Student: What surface does this nanobody cover on its target, a bacterial YCII-related domain-containing protein?

The target is: MGLQFGPGQQNSRPLFSSKGDRAVKVNTHSQDSANLFVYFYFNRNDPEKIRQIVPAHIKYWKTANPKDYSGGPFRDRTGGLISFAASNLEEATKIILNDPFIQEDLIEQKWIKEWILD

The starting binder is: QVQLQESGGGLVEAGGSLRLSCLGSGLFLLLPKVGWFRQAPGKEREFVASITNTGSSTNYADSVKGRFTISRDNAKNTVYLQMSSLKPEDTAVYYCAGEQFNSPDVWGQGTQVTVSS

Backbone model:
């Protein structure tokens, strides 16, 4: 089962997890301090390599510890959801790209969205 | 916006070598993965090679393993495909493509490689 990329013709698909504190719902539209980003992903079906890389994945997010970090794996361990504050989408993307799961090509599908808590 | 532009294609004798370049613009370094595909006349586009954003993971189609090498130079926003031991069946238009987070894959316009016997 391989990740494919190419415009709409072959097996294309495509996206992680970690631990952290959960942001409490607030009227975020009036806050000065942060844009909250949500990173939602599913791992590639490569359980041996995933097990090998999980410690580095956990260590990365624990060390990076971005502002307002929250996250963890789905119960079935097929992927995860991570949220954190960043100044913009580009900054959030840079933080996510340093995840060992991305660097080792272990993500099947992924999304990042700015989340506005209201 | 990310744009990709291939270069380095041309005519080469069988057994020869050629290096393709894929120059990225804009937010190129934010692409999680970049790769090469090729399409020969009358055939479907097929995967050739891919490399992750830091270069830490590479993948190759079986038909090119041991002959082609993908690499990247992030300071130059460029991904390379070094092709060696070229065969007539490697003749194709070669496309650079990049995976994006929130958008469909981005594709270059292609560069022709012709391997003569």
């Amino acid at each position: 089962m391989g990740l494919q990329f190419g415009p709409g013709q072959q097996n294309s698909r495509p996206l992680f997890s970690s631990k952290g504190d959960r942001a409490v719902k607030v009227n975020t539209h009036s806050q000065d301090s942060a844009n909250l980003f949500v990173y939602f992903y599913f791992n590639r079906n490569d359980p041996e390599k995933i097990r090998q890389i999980v410690p580095a994945h956990i260590k990365y997010w624990k060390t990076a510890n971005p502002k307002d970090y929250s996250g963890g794996p789905f119960r079935d361990r097929t992927g995860g959801l991570i949220s954190f504050a960043a100044s913009n989408l580009e900054e959030a993307t840079k933080i996510i790209l340093n995840d060992p799961f991305i660097q080792e090509d272990l993500i099947e599908q992924k999304w990042i969205k700015e989340w506005i808590l209201d | 916006q990310v744009q990709l532009q291939e270069s380095g294609g041309g005519l080469v004798e069988a057994g020869g070598s050629l290096r393709l370049s894929c120059l990225g613009s804009g937010l190129f370094l934010l692409l999680p993965k970049v790769g090469w595909f090729r399409q020969a006349p009358g055939k479907e586009r097929e995967f050739v090679a891919s490399i992750t954003n830091t270069g830490s993971s590479t993948n190759y189609a079986d038909s090119v393993k041991g002959r082609f090498t993908i690499s990247r130079d992030n300071a130059k926003n460029t991904v390379y495909l070094q092709m060696s031991s070229l065969k007539p069946e490697d003749t194709a238009v070669y496309y650079c493509a990049g995976e994006q987070f929130n958008s469909p894959d981005v594709w270059g316009q292609g560069t022709q490689v012709t391997v003569s016997s």

Tutor: It covers a helical stretch, the following loop and neighboring strands. Structures and outcomes here are computed, with no affinity measured. Numbering is sequential along each chain, not an antibody scheme.

Binder Leu30, Pro32 and Phe101 cover a largely nonpolar patch around target Leu97. The binder's CDR2 loop hydrogen-bonds to the backbone of target Gln103, while its Lys33 and Glu99 form salt bridges with target Asp105 and Lys110. Each step modifies the parent, the best design so far.

Student: What about aspartates in place of Ser50 and Thr54, with leucines in place of Ser57 and Phe101?

Tutor: Predicted affinity falls sharply. The binder shifts, and in CDR3, Leu101 loses the ring's contacts with target Tyr39, Leu97 and Ile102. The aspartates also bring negative charge toward an acidic region, but no substitution can be blamed alone.

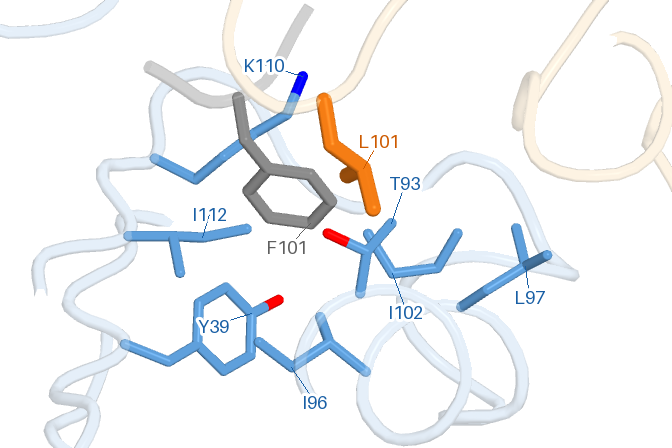
Leucine (orange) in place of Phe101 (gray), with target residues (blue) including Tyr39 and Ile96. Here and below, any dashes link polar atoms that lie close in one sampled model; the text follows the consensus of the predictions, so the two can differ.

Student: And tryptophan in place of the binder's own Asp105?

Tutor: It ranks better and becomes the parent. Neither side chain at this CDR3 position touches the target consistently. The binder shifts and its Asn59 gains a hydrogen bond to target Asp105, so the benefit may be indirect.

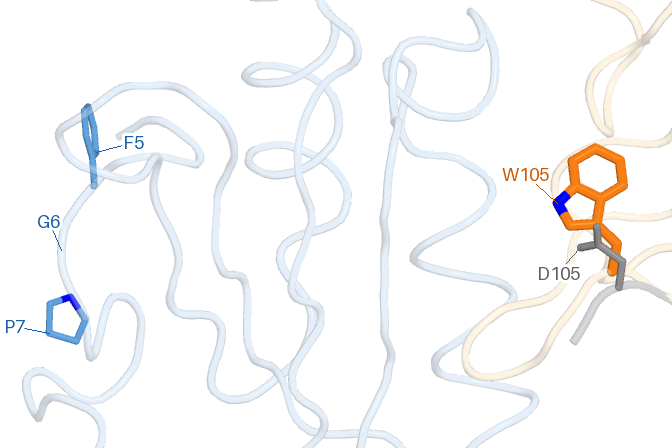
Tryptophan in place of binder Asp105, with target Phe5, Gly6 and Pro7.

Student: Arginine, serine, tyrosine and methionine in place of Leu30, Pro32, Thr52 and Asn102, respectively?

Tutor: That ranks far worse, with no reliable placement of the binder. All the original residues touch the target, Leu30 and Pro32 at the nonpolar patch, so the cause cannot be singled out.

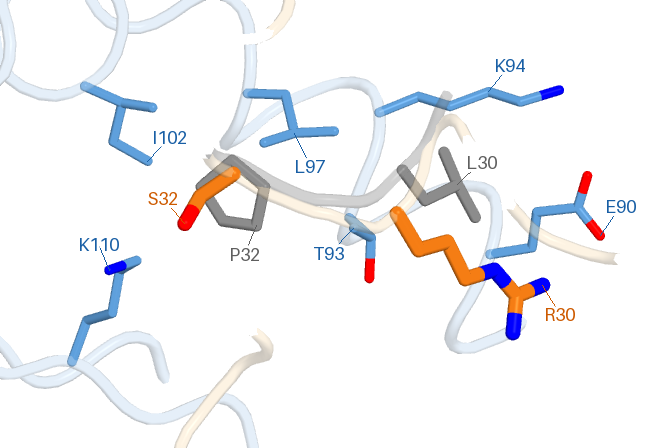
Arginine and serine in place of Leu30 and Pro32, overlaid on the parent's pose, with target Thr93 and Leu97.

Student: Just tryptophan in place of Thr52, in CDR2?

Tutor: It is predicted to weaken binding greatly. Threonine hydrogen-bonds to the backbone of target Gln103. Tryptophan lies against target Ile102 and Asp105 but loses that bond, as does binder Ser56, suggesting that bulk disturbs the loop.

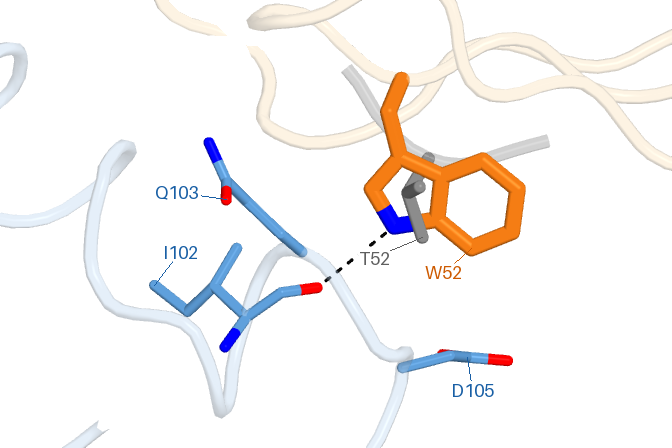
Tryptophan in place of Thr52, with target Ile102, Gln103 and Asp105.

Student: What does asparagine do in place of Lys33, in CDR1?

Tutor: Predicted affinity falls. A neutral hydrogen bond replaces the salt bridge to target Asp105. The positive charge seems useful despite target Arg44 nearby.

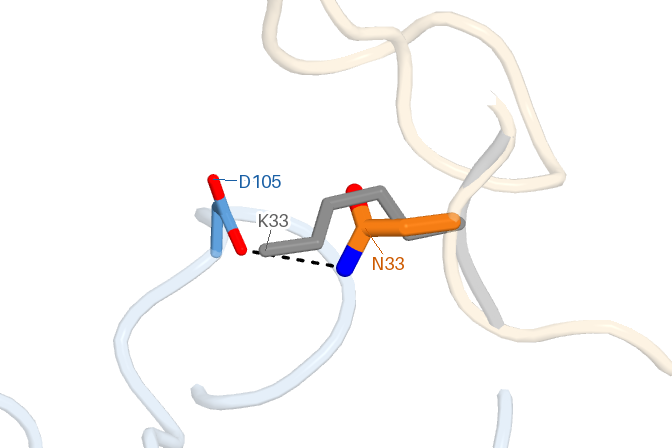
Asparagine in place of Lys33, with the parent overlaid on the new pose beside target Asp105.

Student: Arginine in place of Thr52?

Tutor: This step ranks far worse. Arginine still touches target Gln103, but the binder shifts, and both its position 52 and Ser56 lose their bonds to that residue's backbone. A long side chain apparently fits poorly.

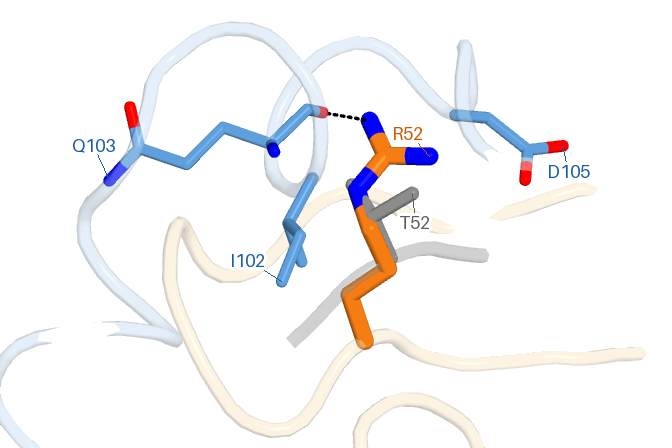
Arginine in place of Thr52, with target Gln103 and Asp105.

Student: Serine, tyrosine, histidine and alanine in place of Leu29, Ser50, Thr54 and Ser57?

Tutor: Predicted affinity rises, and all are carried forward. In CDR2, Tyr50 hydrogen-bonds to target Asp105, which serine only grazes, while binder Asn59 lets go. His54 adds hydrogen bonds with target Asn98 and Gln103. Ser29 and Ala57 keep their predecessors' contacts. The added polar reach plausibly helps, though no substitution is isolated.

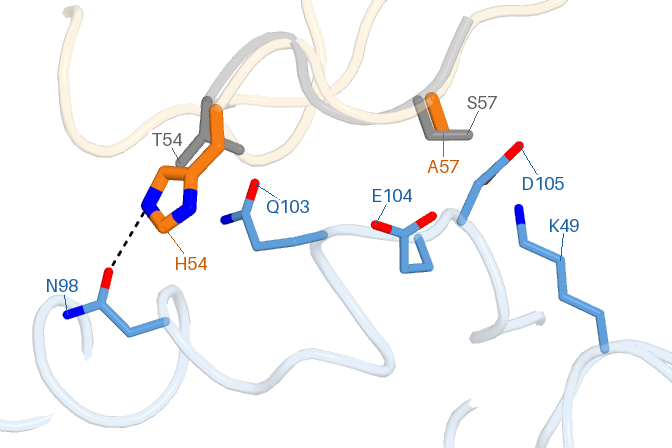
Alanine and histidine in place of Ser57 and Thr54, with target Asn98, Gln103 and Glu104.

Student: How about histidine in place of Lys33?

Tutor: Binding is predicted to weaken greatly. Histidine hydrogen-bonds to target Asp105 but, being mostly uncharged, probably cannot replace the salt bridge.

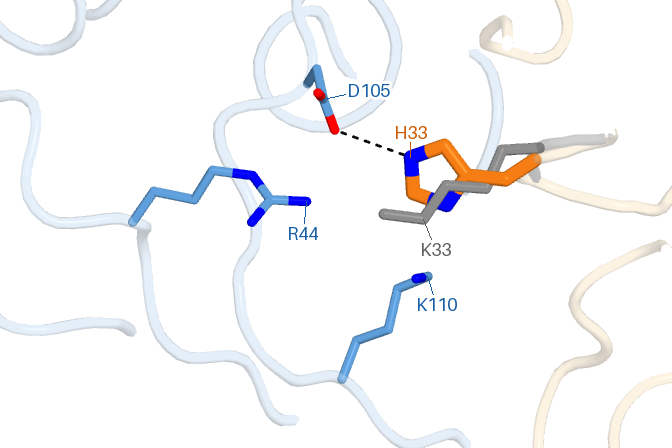
Histidine in place of Lys33, with the parent overlaid on the new pose beside target Arg44 and Asp105.

Student: Phenylalanine in place of Leu27, in CDR1?

Tutor: It ranks worse. The ring rests against target Glu90, which leucine only brushes, so the contacts do not explain the drop.

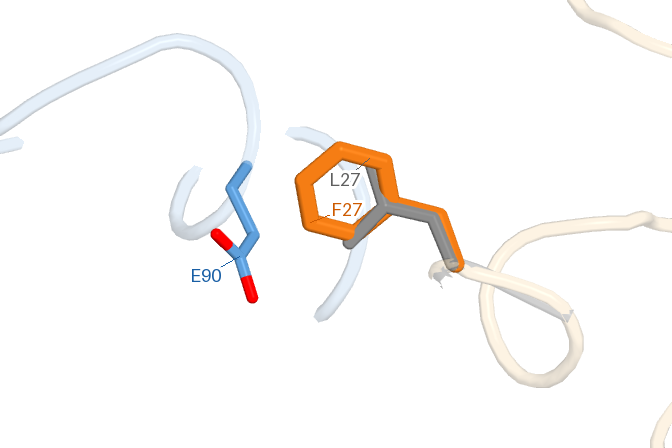
Phenylalanine in place of Leu27, with the parent overlaid on the new pose beside target Glu90.

Student: Lysine, valine, asparagine and isoleucine in place of Thr52, Asn53, Ser56 and Asn102?

Tutor: Predicted affinity falls steeply, and the binder's position becomes uncertain. The parent's Thr52, Ser56 and Asn102 all hydrogen-bond to the target's backbone. Losing those bonds is a possible cause.

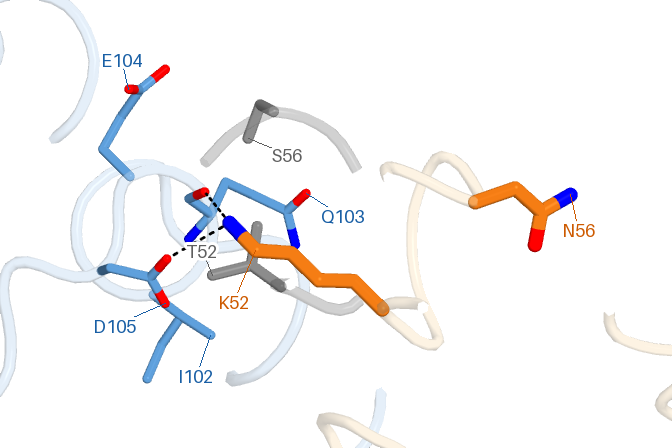
Lysine and asparagine in place of Thr52 and Ser56, with target Gln103 and Glu104.

Student: Glycine, leucine, proline and leucine in place of Tyr50, Asn53, Glu99 and Phe101?

Tutor: The combination ranks far worse. The binder shifts, losing tyrosine's bond to target Asp105 and glutamate's salt bridge to target Lys110. Leu53 leaves target Leu97, and Leu101 misses target Ile96 and Ile102. Any of these could matter.

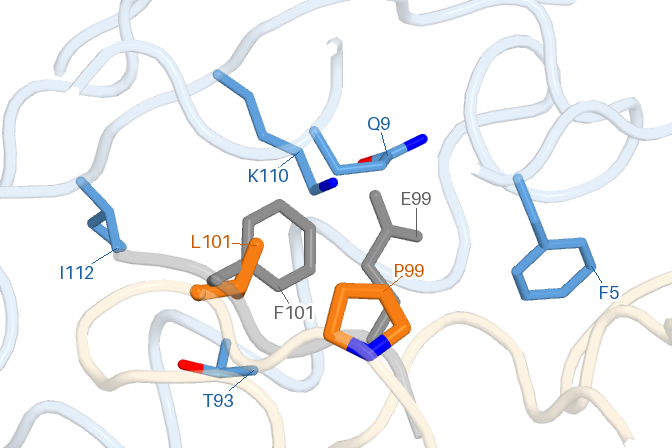
Leucine and proline in place of Phe101 and Glu99, with the parent overlaid on the new pose beside target Lys110 and Ile112.

Student: And asparagine in place of Lys33 on the current parent?

Tutor: Predicted affinity falls sharply. Here asparagine has no lasting target contact, which again suggests that the salt bridge matters.

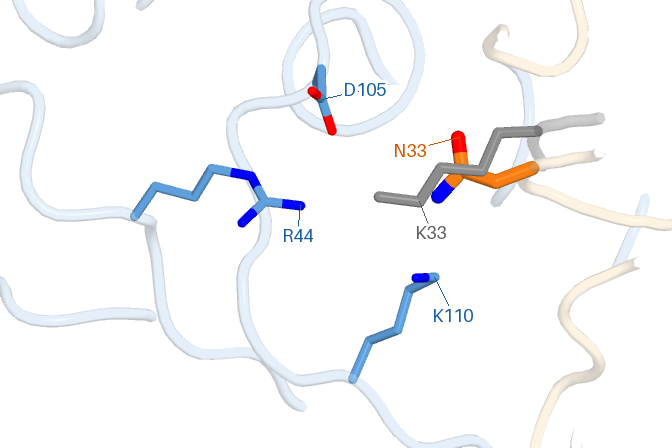
Asparagine in place of Lys33, with target Arg44, Asp105 and Lys110.

Student: Phenylalanine in place of Pro32, in CDR1?

Tutor: This is predicted to strengthen binding and gives the new parent. The ring keeps proline's contacts with target Leu97 and Lys110 and adds target Thr93, Ile96 and Ile102. It probably fills the nonpolar patch more completely, shielding it from water.

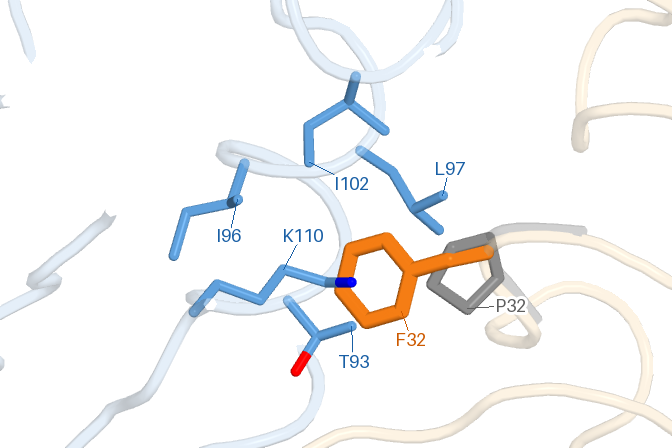
Phenylalanine in place of Pro32, with target Ile96, Leu97 and Ile102.

Student: Tryptophan in place of Asn102, in CDR3?

Tutor: That ranks worse. It trades a hydrogen bond to the backbone of target Ile112 for contact with target Leu89, apparently a poor exchange for a hold on the strand.

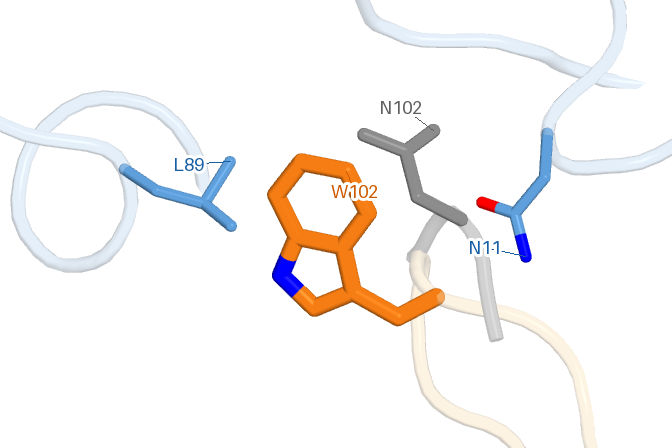
Tryptophan in place of Asn102, with the parent overlaid on the new pose beside target Asn11 and Leu89.

Student: What happens with proline in place of Tyr50?

Tutor: Predicted affinity falls. Proline scarcely reaches target Asp105 and has no hydroxyl to bond with it. Binder Asn59 bonds there instead, but Ser56 and Ala57 lose their hold on target Gln103 and Glu104, perhaps because proline distorts CDR2.

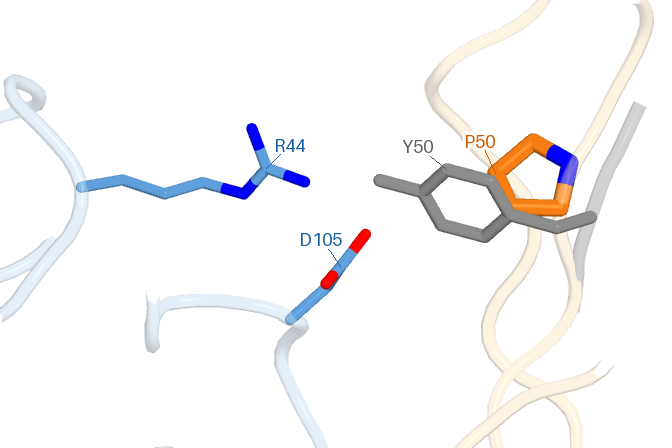
Proline in place of Tyr50, with target Arg44 and Asp105.

Student: Isoleucine in place of Ser29, in CDR1?

Tutor: It ranks far worse, leaving no dependable pose. Serine only grazes target Leu97, and earlier parents accommodate leucine here, so the contacts offer no explanation.

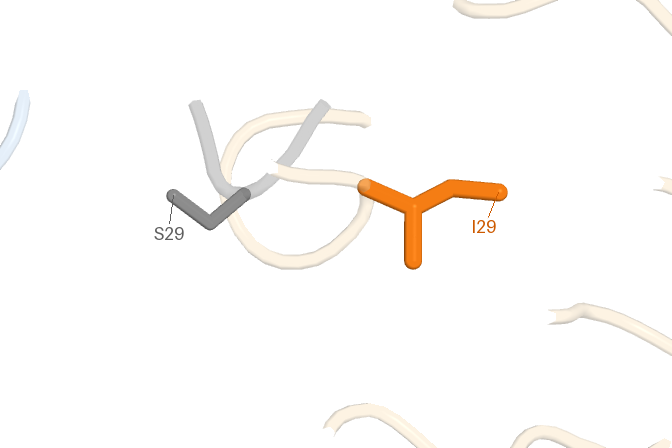
Isoleucine in place of Ser29, overlaid on the parent's pose, with no target residue close enough to draw.

Student: Arginine in place of Phe101?

Tutor: Binding is predicted to weaken greatly, and the binder cannot be placed with confidence. Phenylalanine lies against target Tyr39, Ile96, Trp111 and Ile112 and beside target Lys110, a setting likely to resist a buried positive charge.

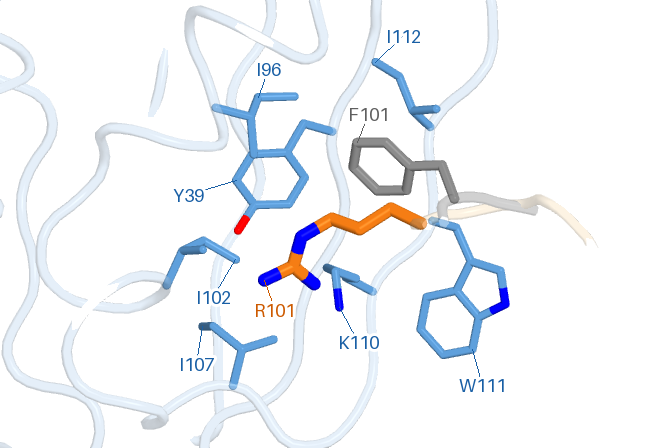
Arginine in place of Phe101, overlaid on the parent's pose, with target Tyr39, Ile96 and Lys110.

Student: Which design is best overall?

Tutor: The one carrying Ser29, Phe32, Tyr50, His54, Ala57 and Trp105. It ranks far better than the start, with a confidently predicted interface.

Its sequence is: QVQLQESGGGLVEAGGSLRLSCLGSGLFSLLFKVGWFRQAPGKEREFVAYITNHGSATNYADSVKGRFTISRDNAKNTVYLQMSSLKPEDTAVYYCAGEQFNSPWVWGQGTQVTVSS

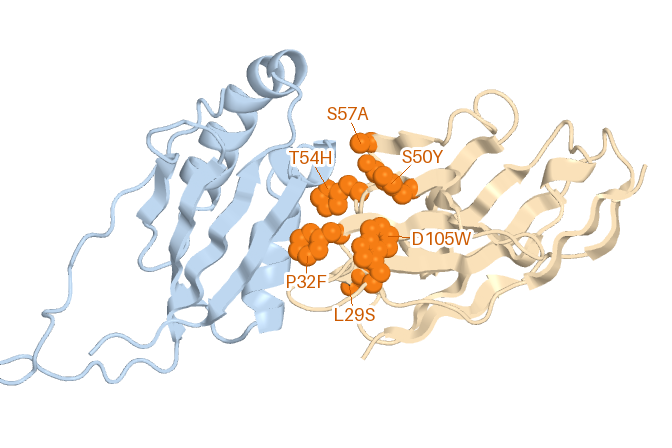
The final complex, with the target pale blue, the binder pale orange and side chains that differ from the start as orange spheres.

Student: So what does this target want from a binder?

Tutor: The predictions favor aromatic rings at binder positions 32 and 101, with Leu30 alongside, over the nonpolar surface of the target's helix and strands. They favor lysine at 33, paired with target Asp105, and a small hydrogen-bonding threonine at 52, against the backbone of target Gln103. Binder Tyr50 and Asn102 add useful hydrogen bonds. His54, Ser56 and Glu99 supply further polar contacts, though they, like Leu30, are never changed alone.

Away from the main contacts, the predictions prefer tryptophan to aspartate at binder position 105, serine to isoleucine at 29, and leucine to phenylalanine at 27. Within the interface, they argue against bulk at 52 or 102, proline at 50, removing the charge at 33 and adding a positive one at 101.